Biochemist: The target is a putative venom gland protein from Megacormus gertschi: MKVFLTAALIAFVCATTQAFTDKETHEMFCSIPDPLAARWIDCIIKDAPESISKITGIIFECVDKYWEVTGPGDSILGVICYPEIVEDPNVKDCVEEKGKDLPHPSTEELQSMEEKIGPCFASAK

The starting nanobody is: QVQLVESGGGSVQAGGSLRLSCAASGTTPSTYVFGWFRQAPGKEREGVAALRSSDDITYYADSVKGRFTVSLDNAKNTVYLQMNSLKPEDTALYYCAAENRRYLSYNVNYPYQYWGQGTQVTVSA

In silico complex, binder last:
């Protein structure tokens, strides 16, 4: 499998911030308490454009099938921060199969997600 | 690092009960997932139950659901497997396993890093 959906999610987060490397983006979500990070991500992805919500929906569906998670934010946190989730062949195979026809978010759609990062962090606290 | 010692195995008639114990020593188990596995002669080792120590969420193989209960005593660093309504098919060498892991897998056979030596359970008809 090529690294497509996991890498795309990381690249999506990086593209929306533009000021952060993959390492900085990883540390942003992975260095805070998991419940806070999950709520933060839930807020960011809420009411996302269809191109983005299809990606996050596939991640949630595939992770939730094999792992106990509390919701979409928790599943995405797992993919970003936890090797047991991102390296699970069952999750990877599920994501690869369901994601083969994924839409590509536009620059404008990615920028709209970036605008939610700050307000969503304040709300998740 | 982590050492696991099982006890409480023995012989019992079908319909009976046994309680297995798994004493954990070494690093703090508060961030661990614990599993119980069993291996009958001539068969592959199979997962029986799992427990996440941080919130006591559990998961069971279908073959034991409703009959077996896994629990944790944090004060004693001991994981228990209460086995009720035992059947001859439950005859096996039972192992305790542990890994420092955030998520609980719905695959009861998910591999673990640390393993005990096992305790024998024999159920006669």
């Amino acid at each position: 499998m090529k690294v497509f959906l996991t890498a795309a999610l990381i690249a999506f987060v990086c593209a929306t911030t533009q000021a952060f490397t993959d390492k900085e983006t990883h540390e942003m979500f992975c260095s805070i308490p998991d419940p806070l990070a999950a709520r933060w991500i839930d807020c960011i992805i809420k009411d996302a454009p269809e191109s983005i919500s299809k990606i996050t929906g596939i991640i949630f569906e595939c992770v939730d099938k094999y792992w106990e998670v509390t919701g979409p934010g928790d599943s995405i946190l797992g993919v970003i921060c936890y090797p047991e989730i991102v390296e699970d062949p069952n999750v990877k195979d599920c994501v690869e199969e369901k994601g083969k026809d994924l839409p590509h978010p536009s620059t404008e759609e990615l920028q709209s997600m970036e605008e939610k990062i700050g307000p969503c962090f304040a709300s998740a606290k | 690092q982590v050492q696991l010692v099982e006890s409480g195995g023995g012989s019992v008639q079908a319909g009976g009960s046994l309680r297995l114990s798994c004493a954990a020593s070494g690093t703090t188990p508060s961030t661990y997932v614990f599993g119980w596995f069993r291996q009958a002669p001539g068969k592959e080792r199979e997962g029986v139950a799992a427990l996440r120590s941080s919130d006591d969420i559990t998961y069971y193989a279908d073959s034991v659901k409703g009959r077996f209960t896994v629990s944790l005593d944090n004060a004693k660093n001991t994981v228990y497997l209460q086995m009720n309504s035992l059947k001859p098919e439950d005859t096996a060498l039972y192992y305790c396993a542990a890994e420092n892991r955030r998520y609980l897998s719905y695959n009861v056979n998910y591999p673990y890093q640390y393993w005990g030596q096992g305790t024998q359970v024999t159920v006669s008809a």

Structural biologist: Every structure and every change in binding here is a prediction, not a measurement.

Biochemist: Numbering sequentially along each chain, the first design carries R102N, Y106N and Y110T in the nanobody's CDR3. What is the predicted effect on binding?

Structural biologist: Decline, and a large one. In the parent sequence, R102 forms salt bridges with target D34 and D74, Y106 lies against target Y66, W67 and E68, and Y110 touches W67. With smaller, neutral replacements, no reliable complex emerges, though no single mutation can be blamed.

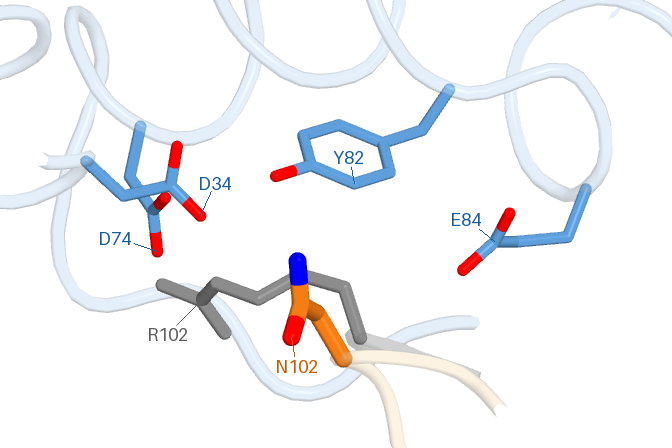
R102N is overlaid on the parent's pose near target D34, D74, Y82 and E84, with the old side chain gray, the new one orange and target residues blue. The close-ups each come from a single predicted structure, whose polar contacts are dashed; the text goes by what most predictions agree on, which may be fewer bonds.

Biochemist: True or false: R101Y, L104A and Y106W together are predicted to favor binding.

Structural biologist: False; they strongly disfavor it. The parent's R101 rests against target W67 and E84, while L104 and Y106 make backbone-to-backbone hydrogen bonds with target E68 and Y66, respectively. Such bonds could in principle survive new side chains, yet this design has no dependable placement.

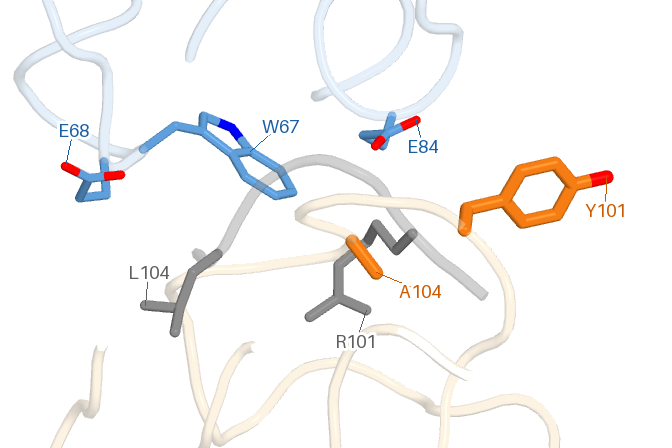
R101Y and L104A are overlaid on the parent's pose beside target W67, E68 and E84.

Biochemist: Is R101L alone expected to outperform the parent sequence?

Structural biologist: No, it underperforms badly, and its position on the target becomes uncertain. Leucine is shorter than arginine and uncharged, which might matter beside target W67 and the acidic E84, but the contacts don't establish a cause.

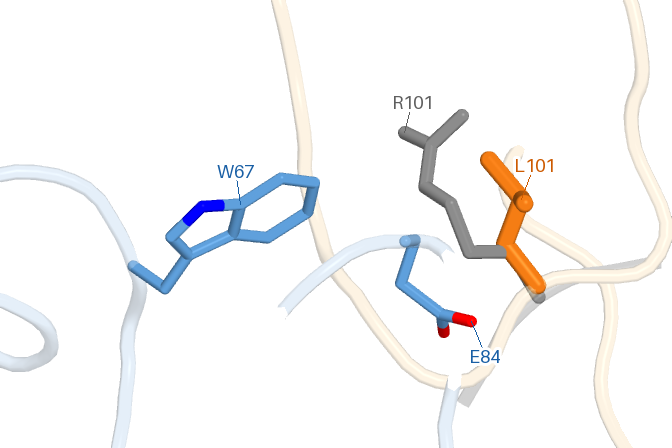
R101L is overlaid on the parent's pose near target W67 and E84.

Biochemist: With R101L, R102M and Y103L, would you predict a stronger or weaker binder?

Structural biologist: Much weaker, with no convincing pose. Methionine cannot form R102's salt bridges. Leucine replaces the Y103 ring, which nestles among target W67, V69, D74, G78, Y82 and I85. Either could hurt, but R101L already does poorly in this parent, so their shares are unknown.

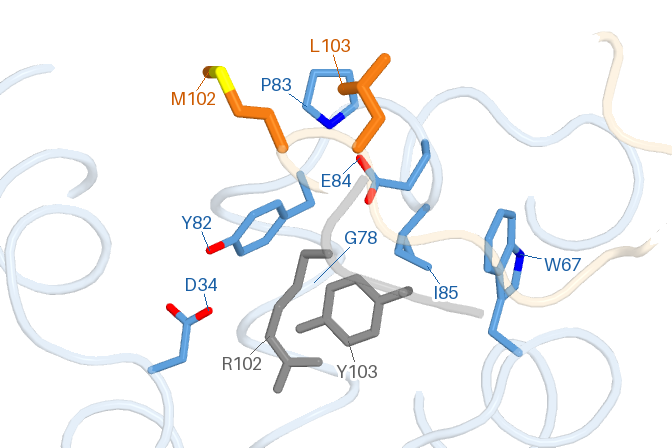
Y103L and R102M are overlaid on the parent's pose among target D34, W67, G78, Y82 and I85.

Biochemist: What is the forecast for Y106M?

Structural biologist: Decline, a steep one. Tyrosine spreads across target Y66, W67 and E68, whereas methionine yields no trustworthy arrangement. It has neither the ring nor a strongly polar tip, so I infer that a flexible, nonpolar chain is insufficient here.

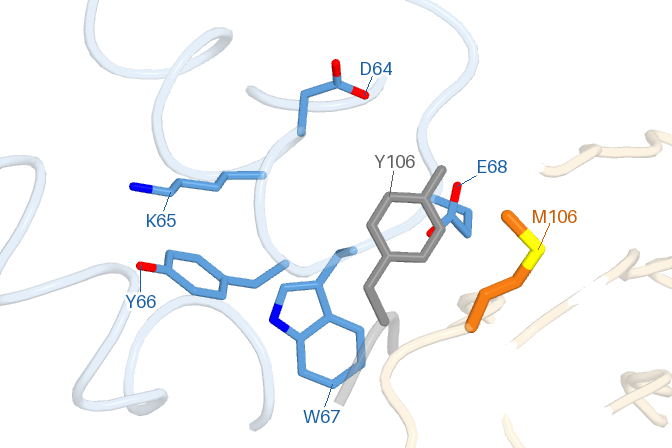
Y106M is shown beside target D64, K65, Y66, W67 and E68.

Biochemist: True or false: combining R101L, L104I and Y106K should favor binding in the model.

Structural biologist: True, and this becomes the parent sequence. K106 keeps tyrosine's packing and backbone bond, adds salt bridges with target D64 and E68, and hydrogen-bonds to D64's backbone. I104 retains the backbone bond to E68, and L101 touches E84 but no longer W67. Elsewhere, the nanobody's R102 gains packing against D34, while its I57 leaves E68.

Biochemist: Even though R101L does so poorly alone?

Structural biologist: Yes, its effect evidently depends on its companions. Lysine reaching acidic residues is a plausible source of the gain, but this design doesn't isolate it.

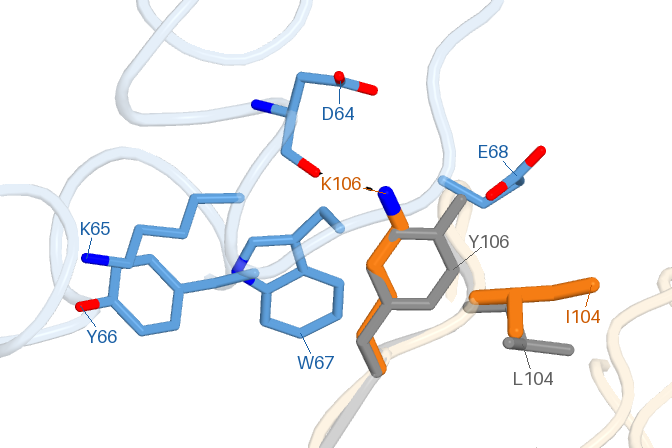
Y106K and L104I are shown along target D64, K65, Y66, W67 and E68.

Biochemist: Is Y103S predicted to beat this new parent?

Structural biologist: No, it falls far short. Besides filling its pocket, Y103 hydrogen-bonds to target D74 and the backbones of D74 and G78. Serine has a hydroxyl but little reach or surface, and the complex loses definition, probably because the pocket goes unfilled.

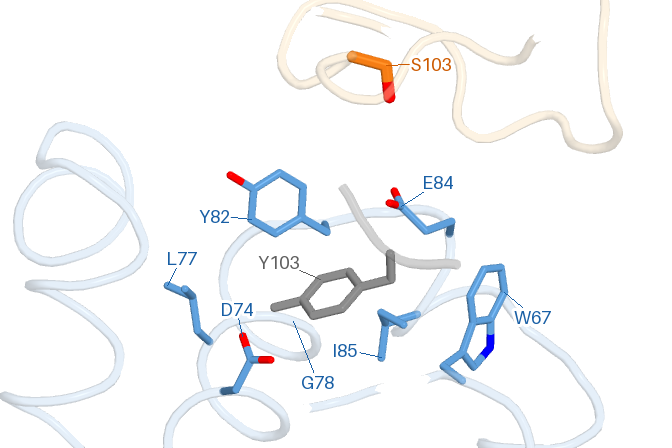
Y103S is overlaid on the parent's pose amid target W67, D74, G78, Y82 and I85.

Biochemist: Would K106M give a stronger or weaker predicted binder?

Structural biologist: Far weaker. Lysine's salt bridges, hydrogen bonds and packing give way to a mere brush with target E68. Methionine is similarly long and flexible, so the comparison suggests that lysine's charged tip matters between the target's D64 and E68.

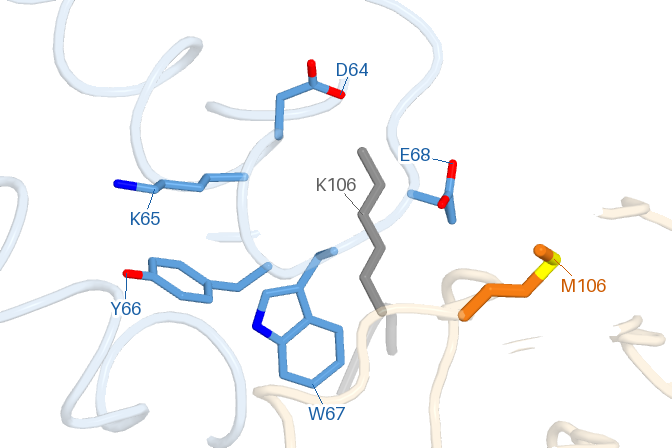
K106M is shown next to target D64, Y66, W67 and E68.

Biochemist: How would you sum up the computed effect of V33I, in CDR1?

Structural biologist: Improvement, so it is carried forward. Neither valine nor isoleucine makes lasting contact with the target, so the contacts don't explain the gain. The extra methyl group might help support the binding loops, but that is conjecture.

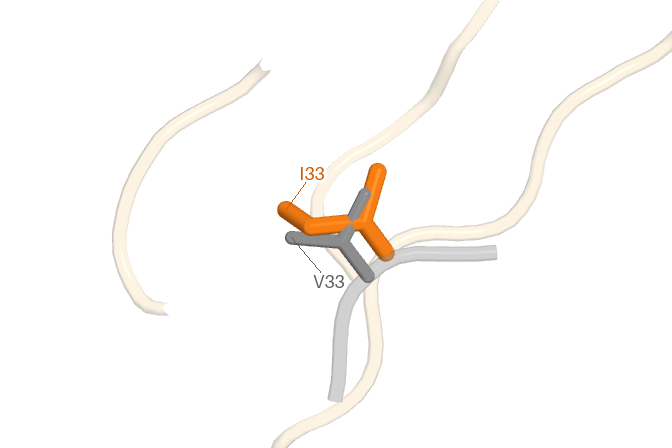
V33I is shown with no target residue close enough to be drawn.

Biochemist: True or false: Y103I with S105W is expected to favor binding.

Structural biologist: False; the pair heavily disfavors it and leaves no credible pose. Branched isoleucine cannot reproduce tyrosine's flat face in the pocket, and tryptophan adds considerable bulk where little S105 sits against target W67. Either or both could be responsible.

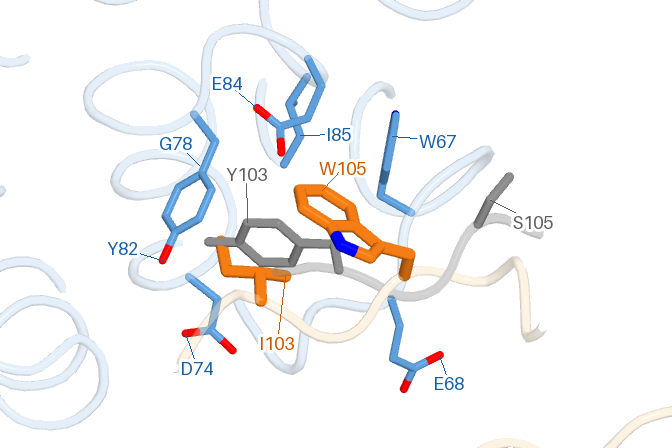
Y103I and S105W are shown with target W67, E68, D74, G78, Y82 and I85.

Biochemist: Does Y103T outperform the parent in the prediction?

Structural biologist: No, it does much worse and finds no settled position. Like serine, threonine seems too short to span the space between target W67, G78, Y82 and I85. A hydroxyl on a small side chain doesn't replace the ring.

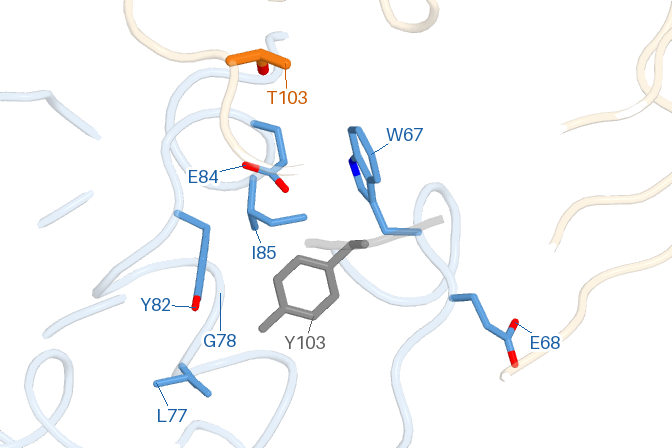
Y103T is overlaid on the parent's pose near target W67, G78, Y82 and I85.

Biochemist: Take I57Q in CDR2, with R102E and Y110W. Stronger or weaker, as modelled?

Structural biologist: Weaker by a wide margin, with the docking unresolved. In the parent, I57 only grazes target T70, and Y110 leans on W67. R102E puts a negative charge where arginine pairs with target D34 and D74. Repulsion is my leading suspect, although the other mutations may contribute.

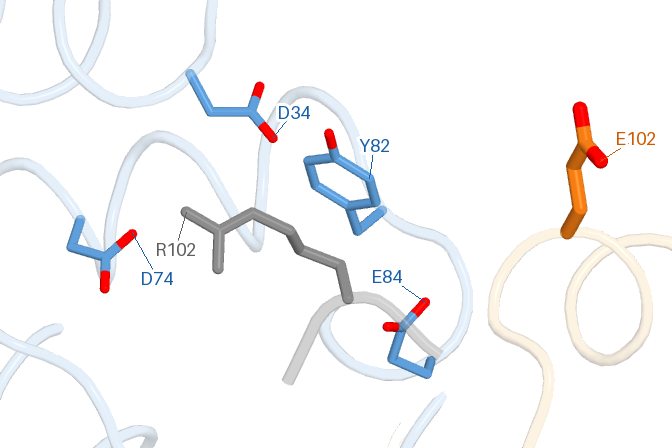
R102E is overlaid on the parent's pose near target D34, D74, Y82 and E84.

Biochemist: Give me a verdict on the predicted consequence of K106W.

Structural biologist: Decline, and a severe one. Tryptophan cannot make lysine's salt bridges with target D64 and E68, and no clear binding mode remains. Since the uncharged tyrosine is accommodated in the starting design, tryptophan's bulk may matter as well as the missing charge.

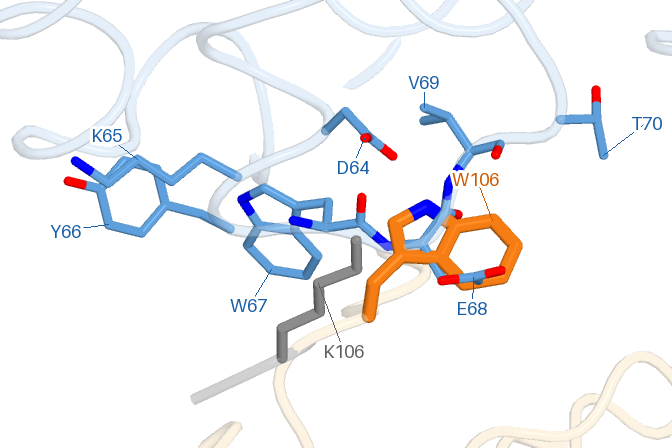
K106W is overlaid on the parent's pose along target D64 through T70.

Biochemist: True or false: the predictions favor I104P with S105N over the parent.

Structural biologist: False; they disfavor it markedly. P104 keeps the backbone bond to target E68 and adds packing there. N105 still touches W67 and gains a hydrogen bond to target Y66's backbone. The nanobody's Y59 also meets E68, while K106 loses its salt bridge to that residue. Proline may constrain the loop awkwardly, but these contacts don't readily explain such a drop.

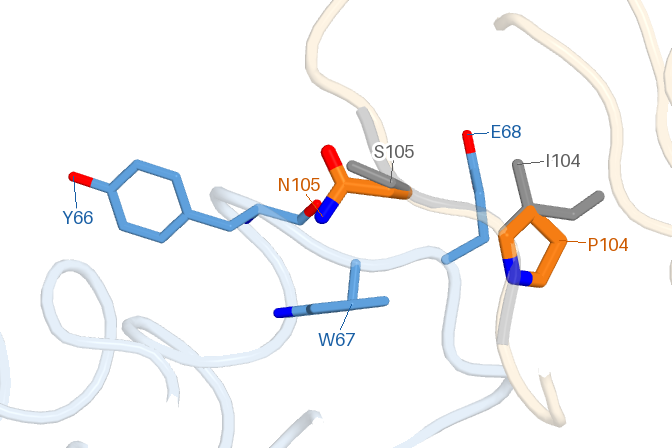
I104P and S105N are shown beside target Y66, W67 and E68.

Biochemist: Is it fair to expect I104Q with Y110A to outperform the parent?

Structural biologist: No, it ranks far below. Q104 preserves the backbone bond and lies against target E68, but alanine gives up Y110's contact with target W67, and K106 again loses its E68 salt bridge. Removing an aromatic neighbor from W67 is a plausible cost, though the mutations aren't separated.

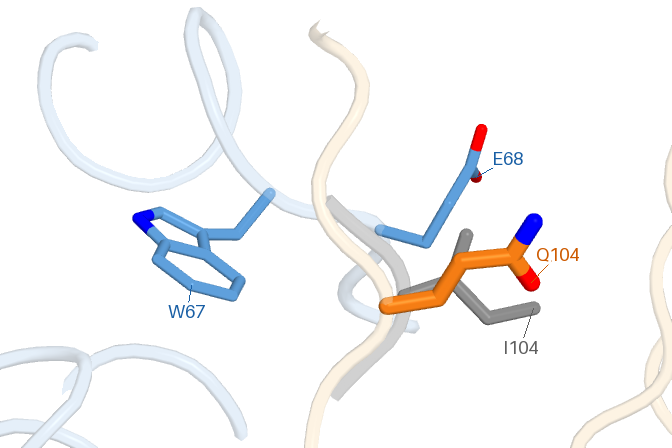
I104Q is shown next to target W67 and E68.

Biochemist: With S53A in CDR2 and Y103F, is the predicted binder stronger or weaker?

Structural biologist: Stronger, and it becomes the parent. Position 53 has no persistent target contact before or after. F103 keeps all of tyrosine's packing without its hydrogen bonds, suggesting that the ring is what the pocket needs. Target E68 changes partners: K106 lets go, while the nanobody's I57 touches it and Y59 hydrogen-bonds to it. That salt bridge is thus dispensable here, and neither mutation can take sole credit.

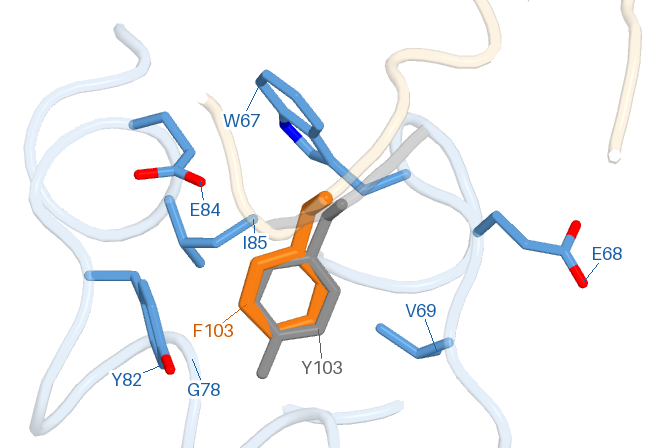
Y103F is shown among target W67, V69, G78, Y82 and I85.

Biochemist: And the expected effect of I104N, S105T and Y110G?

Structural biologist: Decline, a sharp one, with no well-defined complex. The parent's I104 packs against and backbone-bonds to target E68, while S105 and Y110 both touch W67. Glycine removes the ring at 110, and the other mutations alter the loop beside its backbone bonds; any could contribute.

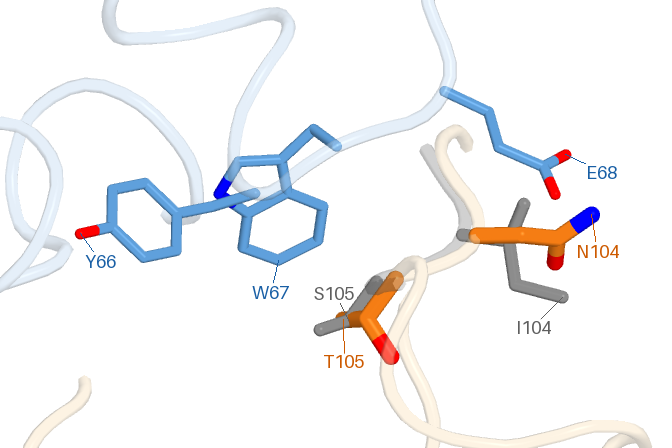
I104N and S105T are shown near target Y66, W67 and E68.

Biochemist: Which design is best overall?

Structural biologist: The one carrying V33I, S53A, R101L, Y103F, L104I and Y106K. Its modelled interface is confident, and it is predicted to bind far better than the start: QVQLVESGGGSVQAGGSLRLSCAASGTTPSTYIFGWFRQAPGKEREGVAALRASDDITYYADSVKGRFTVSLDNAKNTVYLQMNSLKPEDTALYYCAAENLRFISKNVNYPYQYWGQGTQVTVSA

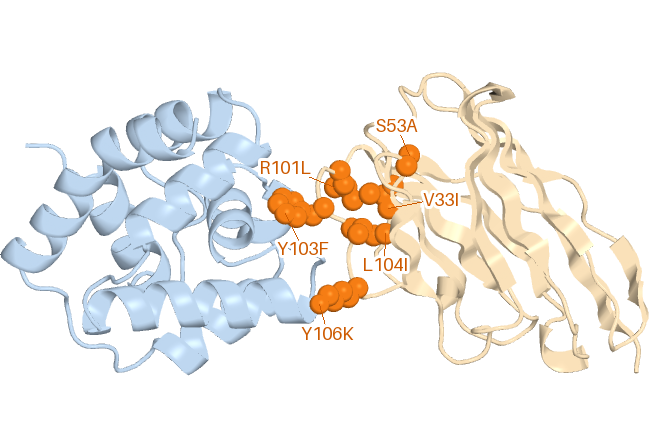
The final complex shows the target in pale blue, the nanobody in pale orange and side chains that differ from the start as orange spheres.

Biochemist: So what does this target want from a binder?

Structural biologist: The predictions favor an interface carried by CDR3, with a phenylalanine or tyrosine ring at 103 among target W67, V69, G78, Y82 and I85. They favor positive charges on either side: R102 for target D34 and D74, and K106 for target D64. Positions 104 and 106 pair their backbones with target E68 and Y66, while a small S105 and an aromatic Y110 lie against W67. From CDR2, I57 and Y59 meet E68. Leucine at 101 is favored only in designs that also have I104 and K106.

They disfavor small side chains at 103 and methionine or tryptophan at 106. Designs with an aliphatic residue at 103, or with R102, S105 or Y110 replaced, also fare badly, although that evidence comes only from combined mutations.